The target is a Bacterial toxin 23 domain-containing protein from Bacteria.

Target sequence: MQFLFNRKGQHIANLINQQLHAPNGQGIGYFLENEGIFIDSNGYYLGEVVYENRLLFNTTSALKNSNFGGRAMHGSIGSYGNPGTYGNIGVSPHYQDIKMPWMKAKV

Starting binder, a nanobody, with both chains numbered sequentially from their first residue: QVQLVESGGGLVQPGGRLRLSCAASGFSIRFAKNQWYRQSPGTERELVAAIYPLSGRTDYGDSVKGRFTISRDNAKTTVYLEMNSLKPEDTATYYCSAKYARTQYWGRGTQVTVSS

In silico complex, binder last:
């Protein structure tokens, strides 16, 4: 299992085998090993890992409008312990944080 | 910046063994398809072995199956090629390669020579 973070170092997903889960355990996406990219549950390009553990959206990706087929996610996994946070990183400007509805601000 | 640096090549007698190493930096090898290729003068570069991202599933060229093993150590950011039962036909420059986020990267190569 691997924890994944956004550009600002916030924990946004867990990777288990080839499936992405939200921090609460909900299945949210899948890794395509032949393309080296992540897709959402509906089969659309979600992002790529940059620097070990940053899951980011590449705005210049040729695959960003492609659909690879929706997939049933295996059931929710339980929450894992808090991995903490990482520092903000500088990346190429065409990498942006993924829009993640499951990461809505807690008020 | 992505870098791949091969080492461990050399001269060995037929039936011998070598281990090649590929030190990787500037990317996560766990999310890359890591490969070894080889090329003899006057021939096309051929795939020797591949290890797939995450699962670590492996594939081998027919001429090396059962004799060569690809592996990786994610903590050391290193990919290996264990070569056993070496033959003169295995003489080539061996290249480490990684396909990461749809870009393919190459090392400089290391020479393996198998001769009596």
């Amino acid at each position: 299992m691997q924890f994944l973070f956004n550009r600002k170092g916030q924990h946004i997903a867990n990777l288990i085998n080839q499936q992405l889960h939200a921090p609460n355990g909900q299945g949210i996406g899948y890794f395509l090993e032949n393309e080296g990219i992540f897709i959402d549950s509906n089969g659309y390009y979600l992002g790529e890992v940059v620097y070990e553990n940053r899951l980011l959206f590449n705005t210049t990706s040729a695959l960003k409008n492609s659909n690879f087929g929706g997939r049933a996610m295996h059931g929710s996994i339980g929450s894992y312990g808090n991995p903490g946070t990482y520092g903000n990183i500088g990346v190429s400007p065409h990498y942006q944080d993924i829009k993640m509805p499951w990461m809505k601000a807690k008020v | 910046q992505v870098q791949l640096v091969e080492s461990g090549g050399g001269l060995v007698q037929p039936g011998g063994r070598l281990r090649l190493s590929c030190a990787a930096s500037g990317f996560s090898i766990r999310f890359a398809k890591n490969q070894w290729y080889r090329q003899s003068p006057g021939t096309e570069r051929e795939l020797v072995a591949a290890i797939y991202p995450l699962s670590g599933r492996t594939d081998y060229g027919d001429s090396v199956k059962g004799r060569f093993t690809i592996s990786r150590d994610n903590a050391k950011t290193t990919v290996y090629l264990e070569m056993n039962s070496l033959k003169p036909e295995d003489t080539a420059t061996y290249y480490c390669s990684a396909k990461y986020a749809r870009t393919q990267y190459w090392g400089r190569g290391t020479q393996v020579t198998v001769s009596s």

Every structure and every change in binding described here is computed; none has been measured.

The first mutant carries three mutations: Ser28Gly in CDR1, and Leu54Met and Arg57Ser in CDR2. In the starting binder, Ser28 rests against the target's Glu52, Leu54 sits among the target's Leu15, Gln18 and Phe31, and Arg57 forms a salt bridge with the target's Glu33. The mutant is predicted to be a weaker binder than the running best, which at this point is the starting binder, so none of the three is kept. The model gives no reliable placement for the new side chains. Serine at 57 cannot replace arginine's charge opposite Glu33, which may contribute, but the three effects cannot be separated.

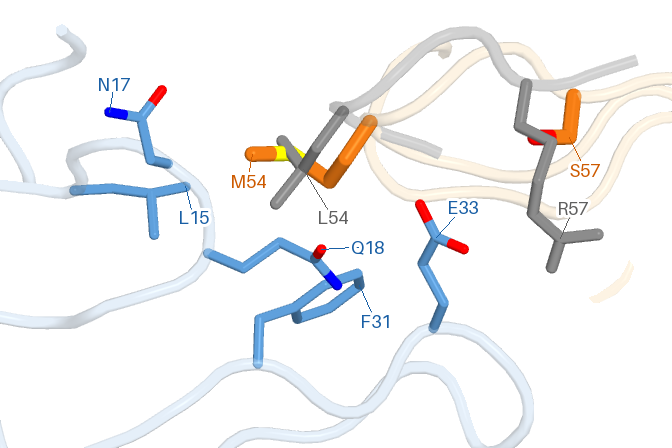
Close-up of Leu54Met and Arg57Ser, with the old side chains in gray, the new ones in orange and target residues, including Leu15, Gln18, Phe31 and Glu33, in blue. The close-ups each come from a single predicted structure, whose polar contacts are dashed; the text goes by what most predictions agree on, which may be fewer bonds.

The next mutant combines Leu54Phe with Lys99Pro in CDR3. Leu54 is the same greasy contact as before, while Lys99 only grazes the target's Asn34. The predicted affinity of this mutant, set against the running best, comes out behind, and the starting binder stays in place. Again the new contacts cannot be placed with confidence. Phenylalanine is bulkier than leucine and may not fit the same space, though proline, which stiffens the backbone, could equally be responsible.

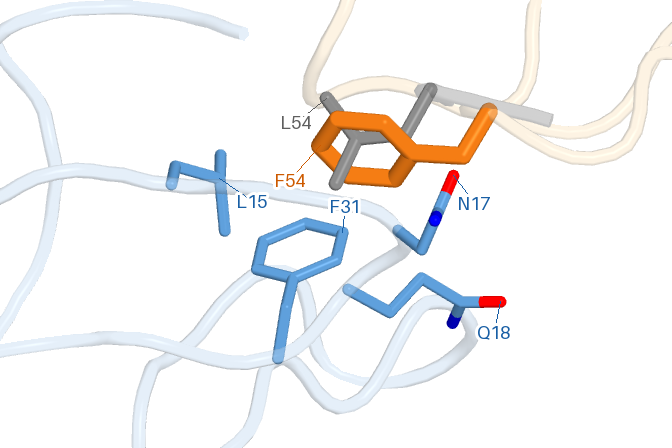
Close-up of Leu54Phe beside the target's Leu15, Gln18 and Phe31.

Now come Phe31Ser, Pro53Thr and Arg57Gly together. The binder's Phe31, in CDR1, reaches into a largely hydrophobic patch of the target: Gln2, Leu15, Phe31, Phe38 and Val49. Pro53 lies against the target's Phe31 and Glu33, and Arg57 pairs with Glu33. Carrying these three mutations, the binder is predicted to underperform the running best, and they are dropped. The altered interface is not modelled reliably. A likely contributor is Phe31Ser, which puts a small polar side chain where a large aromatic one met hydrophobic neighbors, but the mutations are not tested apart.

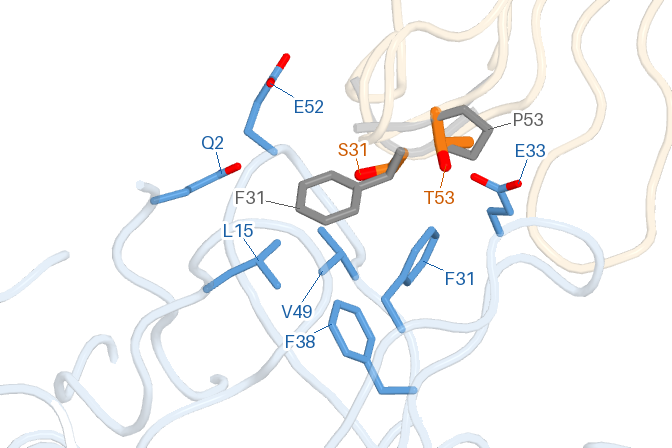
Close-up of Phe31Ser and Pro53Thr, laid onto the earlier design's pose, near the target's Leu15, Phe31, Glu33, Phe38 and Val49.

A single mutation follows: Tyr52Ser, in CDR2. Tyr52 lies against the target's Glu33. The mutant's predicted grip on the target is no tighter or looser than before, and the running best is left unchanged. Ser52 only brushes Glu33, and the binder's Arg102 loses its contact with the target's Ser61. Tyrosine's bulk at position 52 therefore seems to add little to binding here.

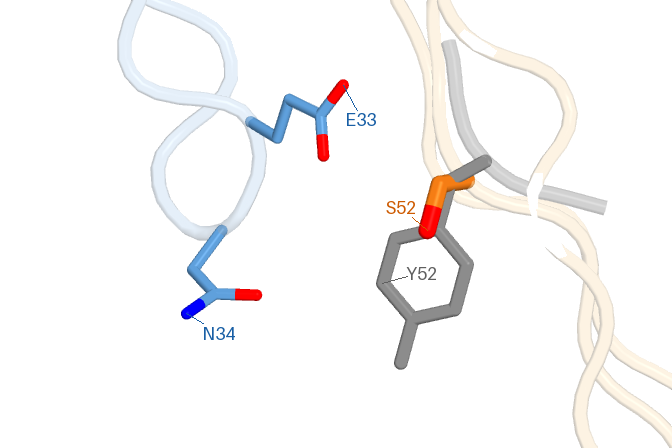
Close-up of Tyr52Ser near the target's Glu33 and Asn34.

The same position then receives a positive charge, Tyr52Arg, in place of the tyrosine that leans on Glu33. According to the prediction, this mutant binds the target no differently from the running best, so the starting binder still stands. Arg52 both touches Glu33 and forms a salt bridge with it, but Arg57 gives up its own salt bridge to that residue, and Arg102 again loses Ser61. One charge pair appears to have been exchanged for another, which would fit the even result.

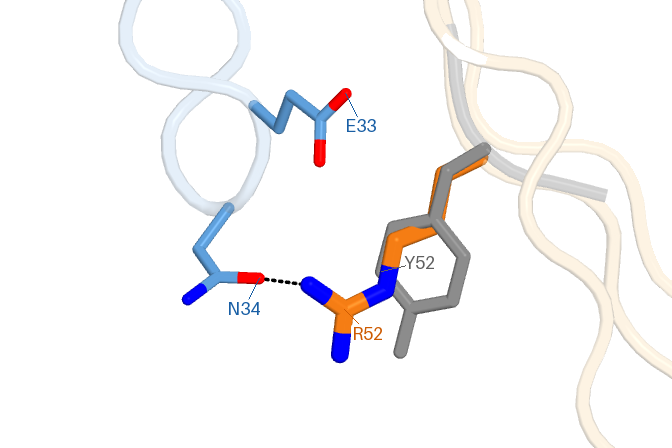
Close-up of Tyr52Arg near the target's Glu33 and Asn34.

Phe27Met, Phe31Leu and Tyr52Glu come next as a set. Phe27 has no steady contact with the target; Phe31 fills the hydrophobic patch, and Tyr52 rests on Glu33. Applied to this binder, the three mutations are predicted to yield a looser binder of the target, and they are not carried forward. The model cannot settle the new contacts. Glu52 would bring a negative charge close to the target's negatively charged Glu33, a plausible source of repulsion, though the smaller Leu31 may also matter.

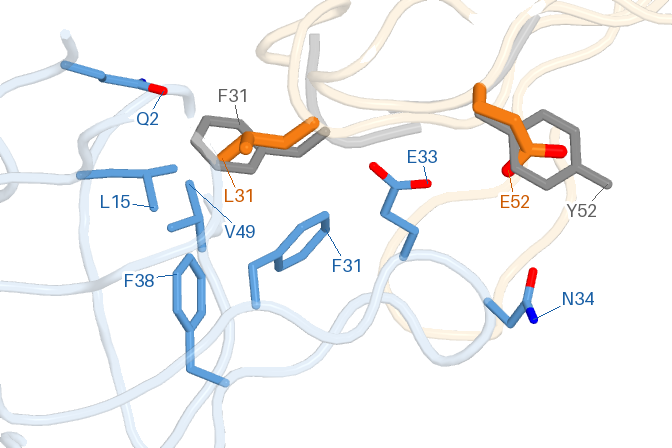
Close-up of Phe31Leu and Tyr52Glu, with the target's Leu15, Phe31, Glu33, Phe38 and Val49 among the residues drawn.

Attention moves to CDR3 with Lys99Leu and Arg102Gly. Lys99 merely grazes Asn34, whereas Arg102 touches the target's Ile37, Ser61 and Leu63 and forms a salt bridge with Glu48. This mutant is predicted to be a stronger binder than the running best, and it becomes the new one. Leu99 lightly touches Asn34 and Glu35. The backbone of Gly102 now bonds to that of Glu35, Ala101 makes backbone-to-backbone hydrogen bonds with Glu35 and Gly36, and Ser28 hydrogen-bonds to the backbone of Glu52. Removing the large arginine side chain may let the two backbones come together, but the pair of mutations shares the credit.

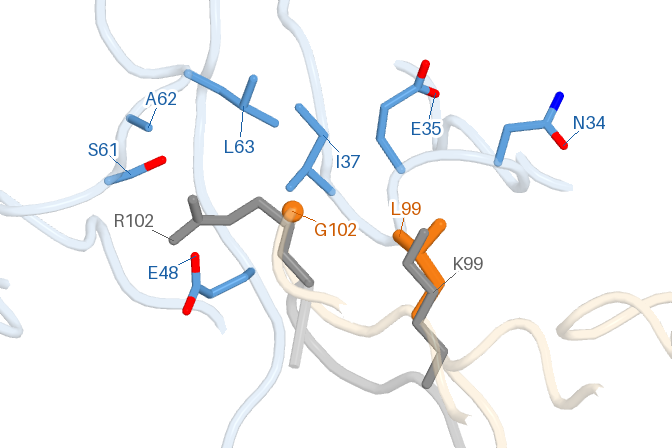
Close-up of Lys99Leu and Arg102Gly, near the target's Asn34, Glu35, Ile37, Glu48 and Leu63.

On that improved binder, Ser28Tyr, Arg30Thr and Tyr52Val are introduced. Ser28 holds the backbone of the target's Glu52, Arg30 hydrogen-bonds to Gln2, and Tyr52 lies on Glu33. The predicted affinity of the mutant falls far behind that of the running best, and all three mutations are discarded. Their contacts are not reliably modelled. Tyrosine is much larger than serine and may crowd position 28, but the loss cannot be assigned to one change.

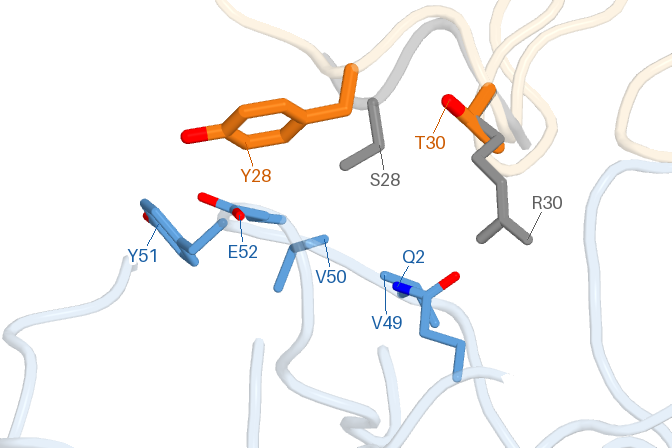
Close-up of Ser28Tyr and Arg30Thr near the target's Gln2, Tyr51 and Glu52.

Another CDR3 set combines Leu99Tyr, Thr103Gln and Gln104Asn. Leu99 has only light contact with Asn34 and Glu35, and Thr103 and Gln104 have no steady target contact. With these mutations the binder is expected to underperform the running best, which is retained. Tyr99 does settle against Asn34, while Gln103 and Asn104 still contact nothing steadily. Meanwhile, the binder's Lys33 loses its hydrogen bond to Asn34, and Ala101 loses its backbone bond to Gly36. Those losses may outweigh the gain from the larger aromatic ring.

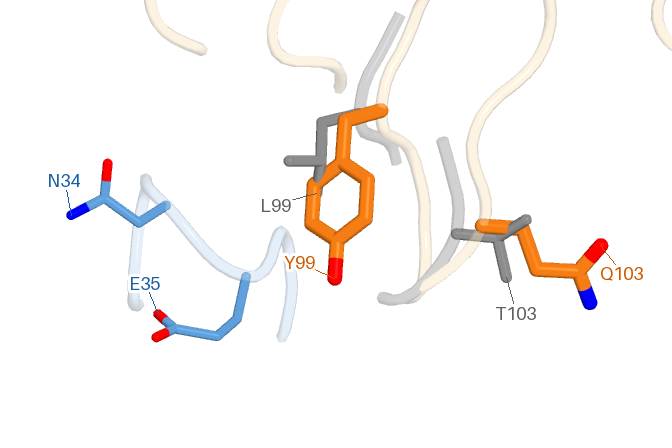
Close-up of Leu99Tyr and Thr103Gln near the target's Asn34 and Glu35.

Arg30Ser and Tyr52Ser are now paired. Arg30 hydrogen-bonds to the target's Gln2, and Tyr52 lies against Glu33. The mutant's grip on the target is predicted to be looser than before, so neither mutation is adopted. Ser30 makes no steady contact, and Ser52 just touches Glu33. Tyr52Ser alone came out even on the starting binder, so losing the bond to Gln2 may be the costlier change, although Arg30Ser is not tested alone.

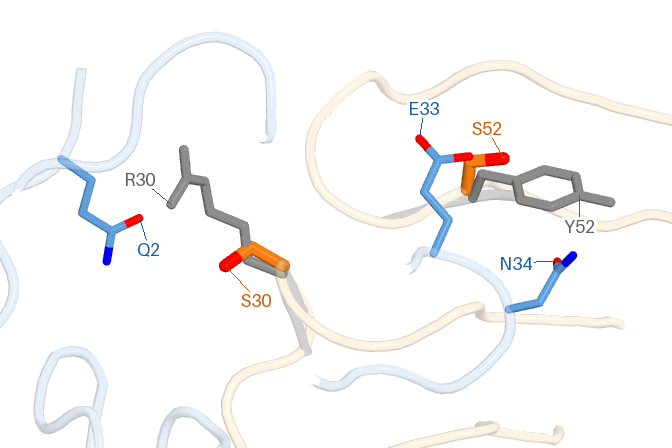
Close-up of Arg30Ser and Tyr52Ser near the target's Gln2, Glu33 and Asn34.

Ser28Val, Phe31Lys and Tyr100Pro strike three contacts at once: Ser28's bond to the backbone of Glu52, Phe31's hydrophobic packing, and the hydrogen bond from Tyr100, in CDR3, to the backbone of the target's Val49. According to the prediction, this mutant binds the target far worse than the running best, which remains as it was. No trustworthy placement of the new side chains emerges. Lysine's charge suits a hydrophobic patch poorly, and proline cannot make tyrosine's side-chain hydrogen bond; either could contribute.

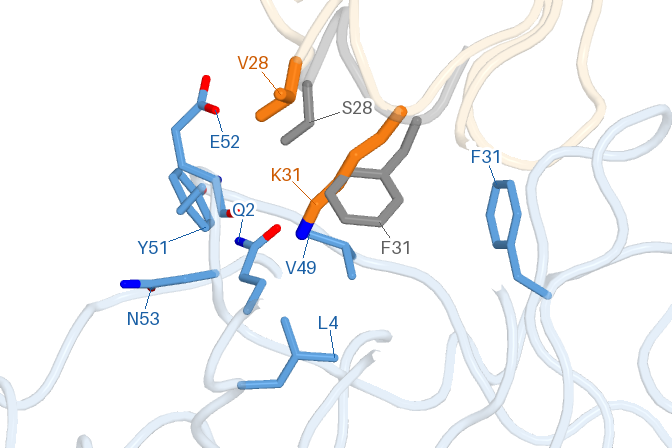
Close-up of Ser28Val and Phe31Lys, laid onto the earlier design's pose, near the target's Gln2, Phe31, Val49 and Glu52.

Arg30Ser and Tyr52Ser return, this time with Asn34Leu. The binder's Asn34, in CDR1, has no steady target contact; Arg30 and Tyr52 have the roles already described. Together the three are predicted to yield a tighter binder of the target, and this mutant becomes the running best. Ser52 lies against Glu33, which also gains backbone hydrogen bonds from Leu54 and Ser55 and another from Ser55's side chain, while Arg57's salt bridge disappears. Asn34Leu is the only difference from the weaker Arg30Ser and Tyr52Ser pair, so it accounts for the turnaround in that setting. Leu34 itself does not steadily touch the target; its effect is presumably indirect, and the contacts do not show how it arises.

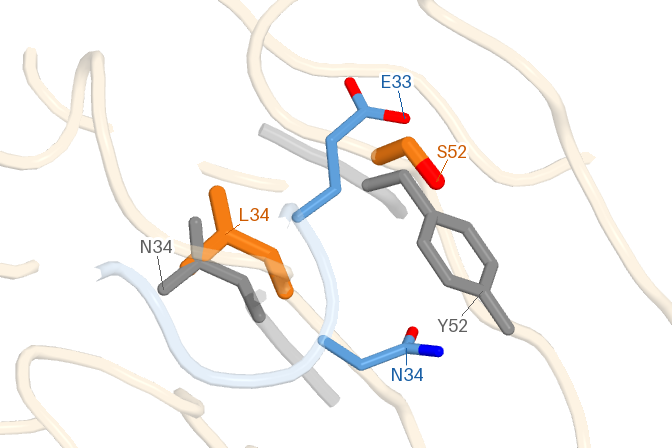
Close-up of Asn34Leu and Tyr52Ser near the target's Glu33 and Asn34.

Tyr100Phe asks a narrow question, because the two side chains differ only by a hydroxyl group. Tyr100 hydrogen-bonds to the backbone of Val49. The mutant is predicted to be a weaker binder than the running best, and tyrosine is kept. Phe100 has lost that bond and only skims Glu35. Since nothing else is mutated, the missing hydroxyl is the likely reason.

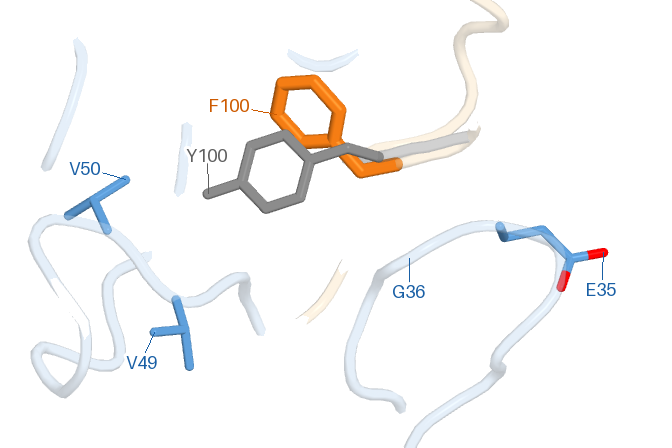
Close-up of Tyr100Phe near the target's Glu35, Gly36, Val49 and Val50.

Ile29Phe, in CDR1, is also tested alone. Ile29 makes no steady contact with the target. The predicted affinity of the mutant, set against the running best, comes out ahead, and Phe29 is carried forward. The backbone of Phe29 now hydrogen-bonds to Glu52, Ser30 bonds to the same residue, and Ser28 adds a bond to the backbone of Tyr51 while resting against Glu52. The larger aromatic side chain may help the loop settle in a position that favors these contacts.

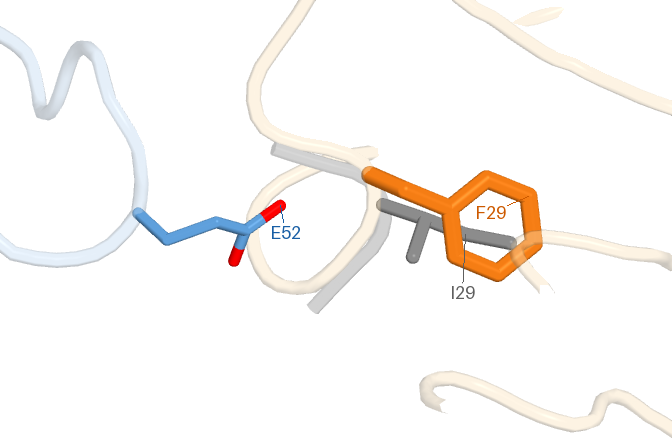
Close-up of Ile29Phe near the target's Glu52.

Ser28Gly, Tyr100Arg and Gly102Glu are then combined. Ser28 bonds to the backbone of Val49, Tyr51 and Glu52, Tyr100 to the backbone of Val49, and Gly102 pairs through its backbone with Glu35. Carrying these mutations, the binder is predicted to fall far short of the running best, and they are rejected. Yet new contacts are plentiful: Arg100 forms a salt bridge with Glu48 and hydrogen bonds to Tyr95 and the backbone of Val49, while Glu102 reaches Ser61, Ala62 and Leu63. Gly28 keeps only a backbone bond to Tyr51. Bonds from Phe29 and Ser30 to Glu52 vanish, as do those from Ala101 and residue 102 to Glu35. The lost network may matter more than the new contacts.

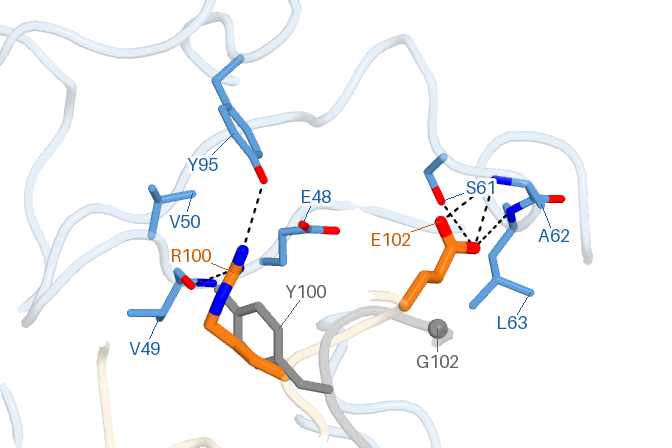
Close-up of Tyr100Arg and Gly102Glu near the target's Glu48, Val49, Ser61, Leu63 and Tyr95.

Pro53His and Tyr100Glu form another pair. Pro53 lies against the target's Phe31 and Glu33, and Tyr100 holds the backbone of Val49. Applied to this binder, they are predicted to yield a far looser binder of the target, and the running best stands. The new contacts are not confidently placed. Glu100 adds negative charge to a neighborhood containing the target's Glu35 and Glu48, which may repel it, but the share due to His53 is unknown.

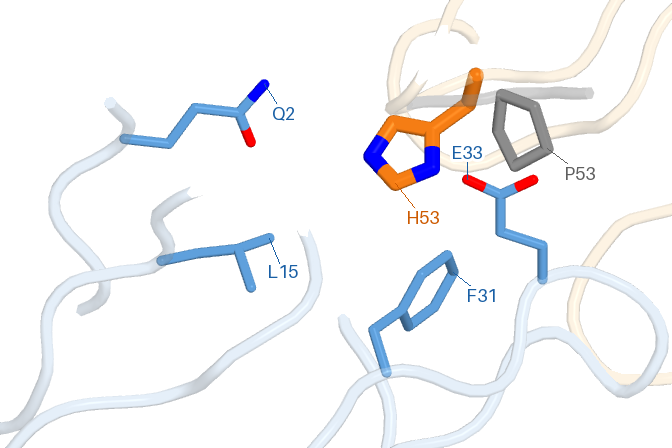
Close-up of Pro53His near the target's Leu15, Phe31 and Glu33.

The overall best is therefore the mutant completed by Ile29Phe, which also carries Arg30Ser, Asn34Leu, Tyr52Ser, Lys99Leu and Arg102Gly. It is predicted to bind far better than the starting binder, with moderate confidence in its modelled interface.

Final binder: QVQLVESGGGLVQPGGRLRLSCAASGFSFSFAKLQWYRQSPGTERELVAAISPLSGRTDYGDSVKGRFTISRDNAKTTVYLEMNSLKPEDTATYYCSALYAGTQYWGRGTQVTVSS

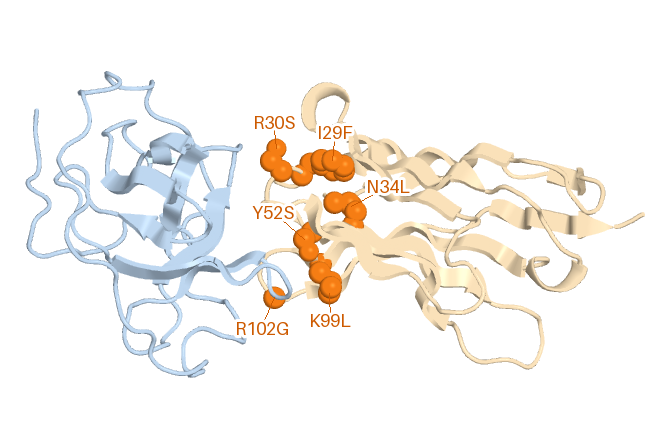
The whole final complex, with the target in pale blue, the binder in pale orange and the side chains that differ from the start as orange spheres.

For this target, the predictions favor a large aromatic side chain at binder position 31, facing Leu15, Phe31, Phe38 and Val49; serine, leucine and lysine there all appear in weaker mutants, though never alone. Position 100 wants tyrosine, whose hydroxyl has the clearest support because phenylalanine alone weakens predicted binding. Position 28 seems to want small, polar serine, and positions 53 and 54 their original proline and leucine, but the replacements there were tested only in company. Phenylalanine at 29 helps on its own, and leucine at 34 helps alongside the serines at 30 and 52, both without direct side-chain contacts to explain it. Position 52 is forgiving: serine and arginine each come out even alone. Arg57's salt bridge looks dispensable, since it is absent from an improved mutant, though replacing Arg57 itself is never tested alone. In CDR3, leucine at 99 and glycine at 102 are favored as a pair, with backbone bonding to Glu35. Because the target presents Glu33, Glu35, Glu48 and Glu52, acidic side chains facing it are best avoided: glutamate at 52, 100 or 102 occurs only in mutants predicted to be weaker, always with other changes.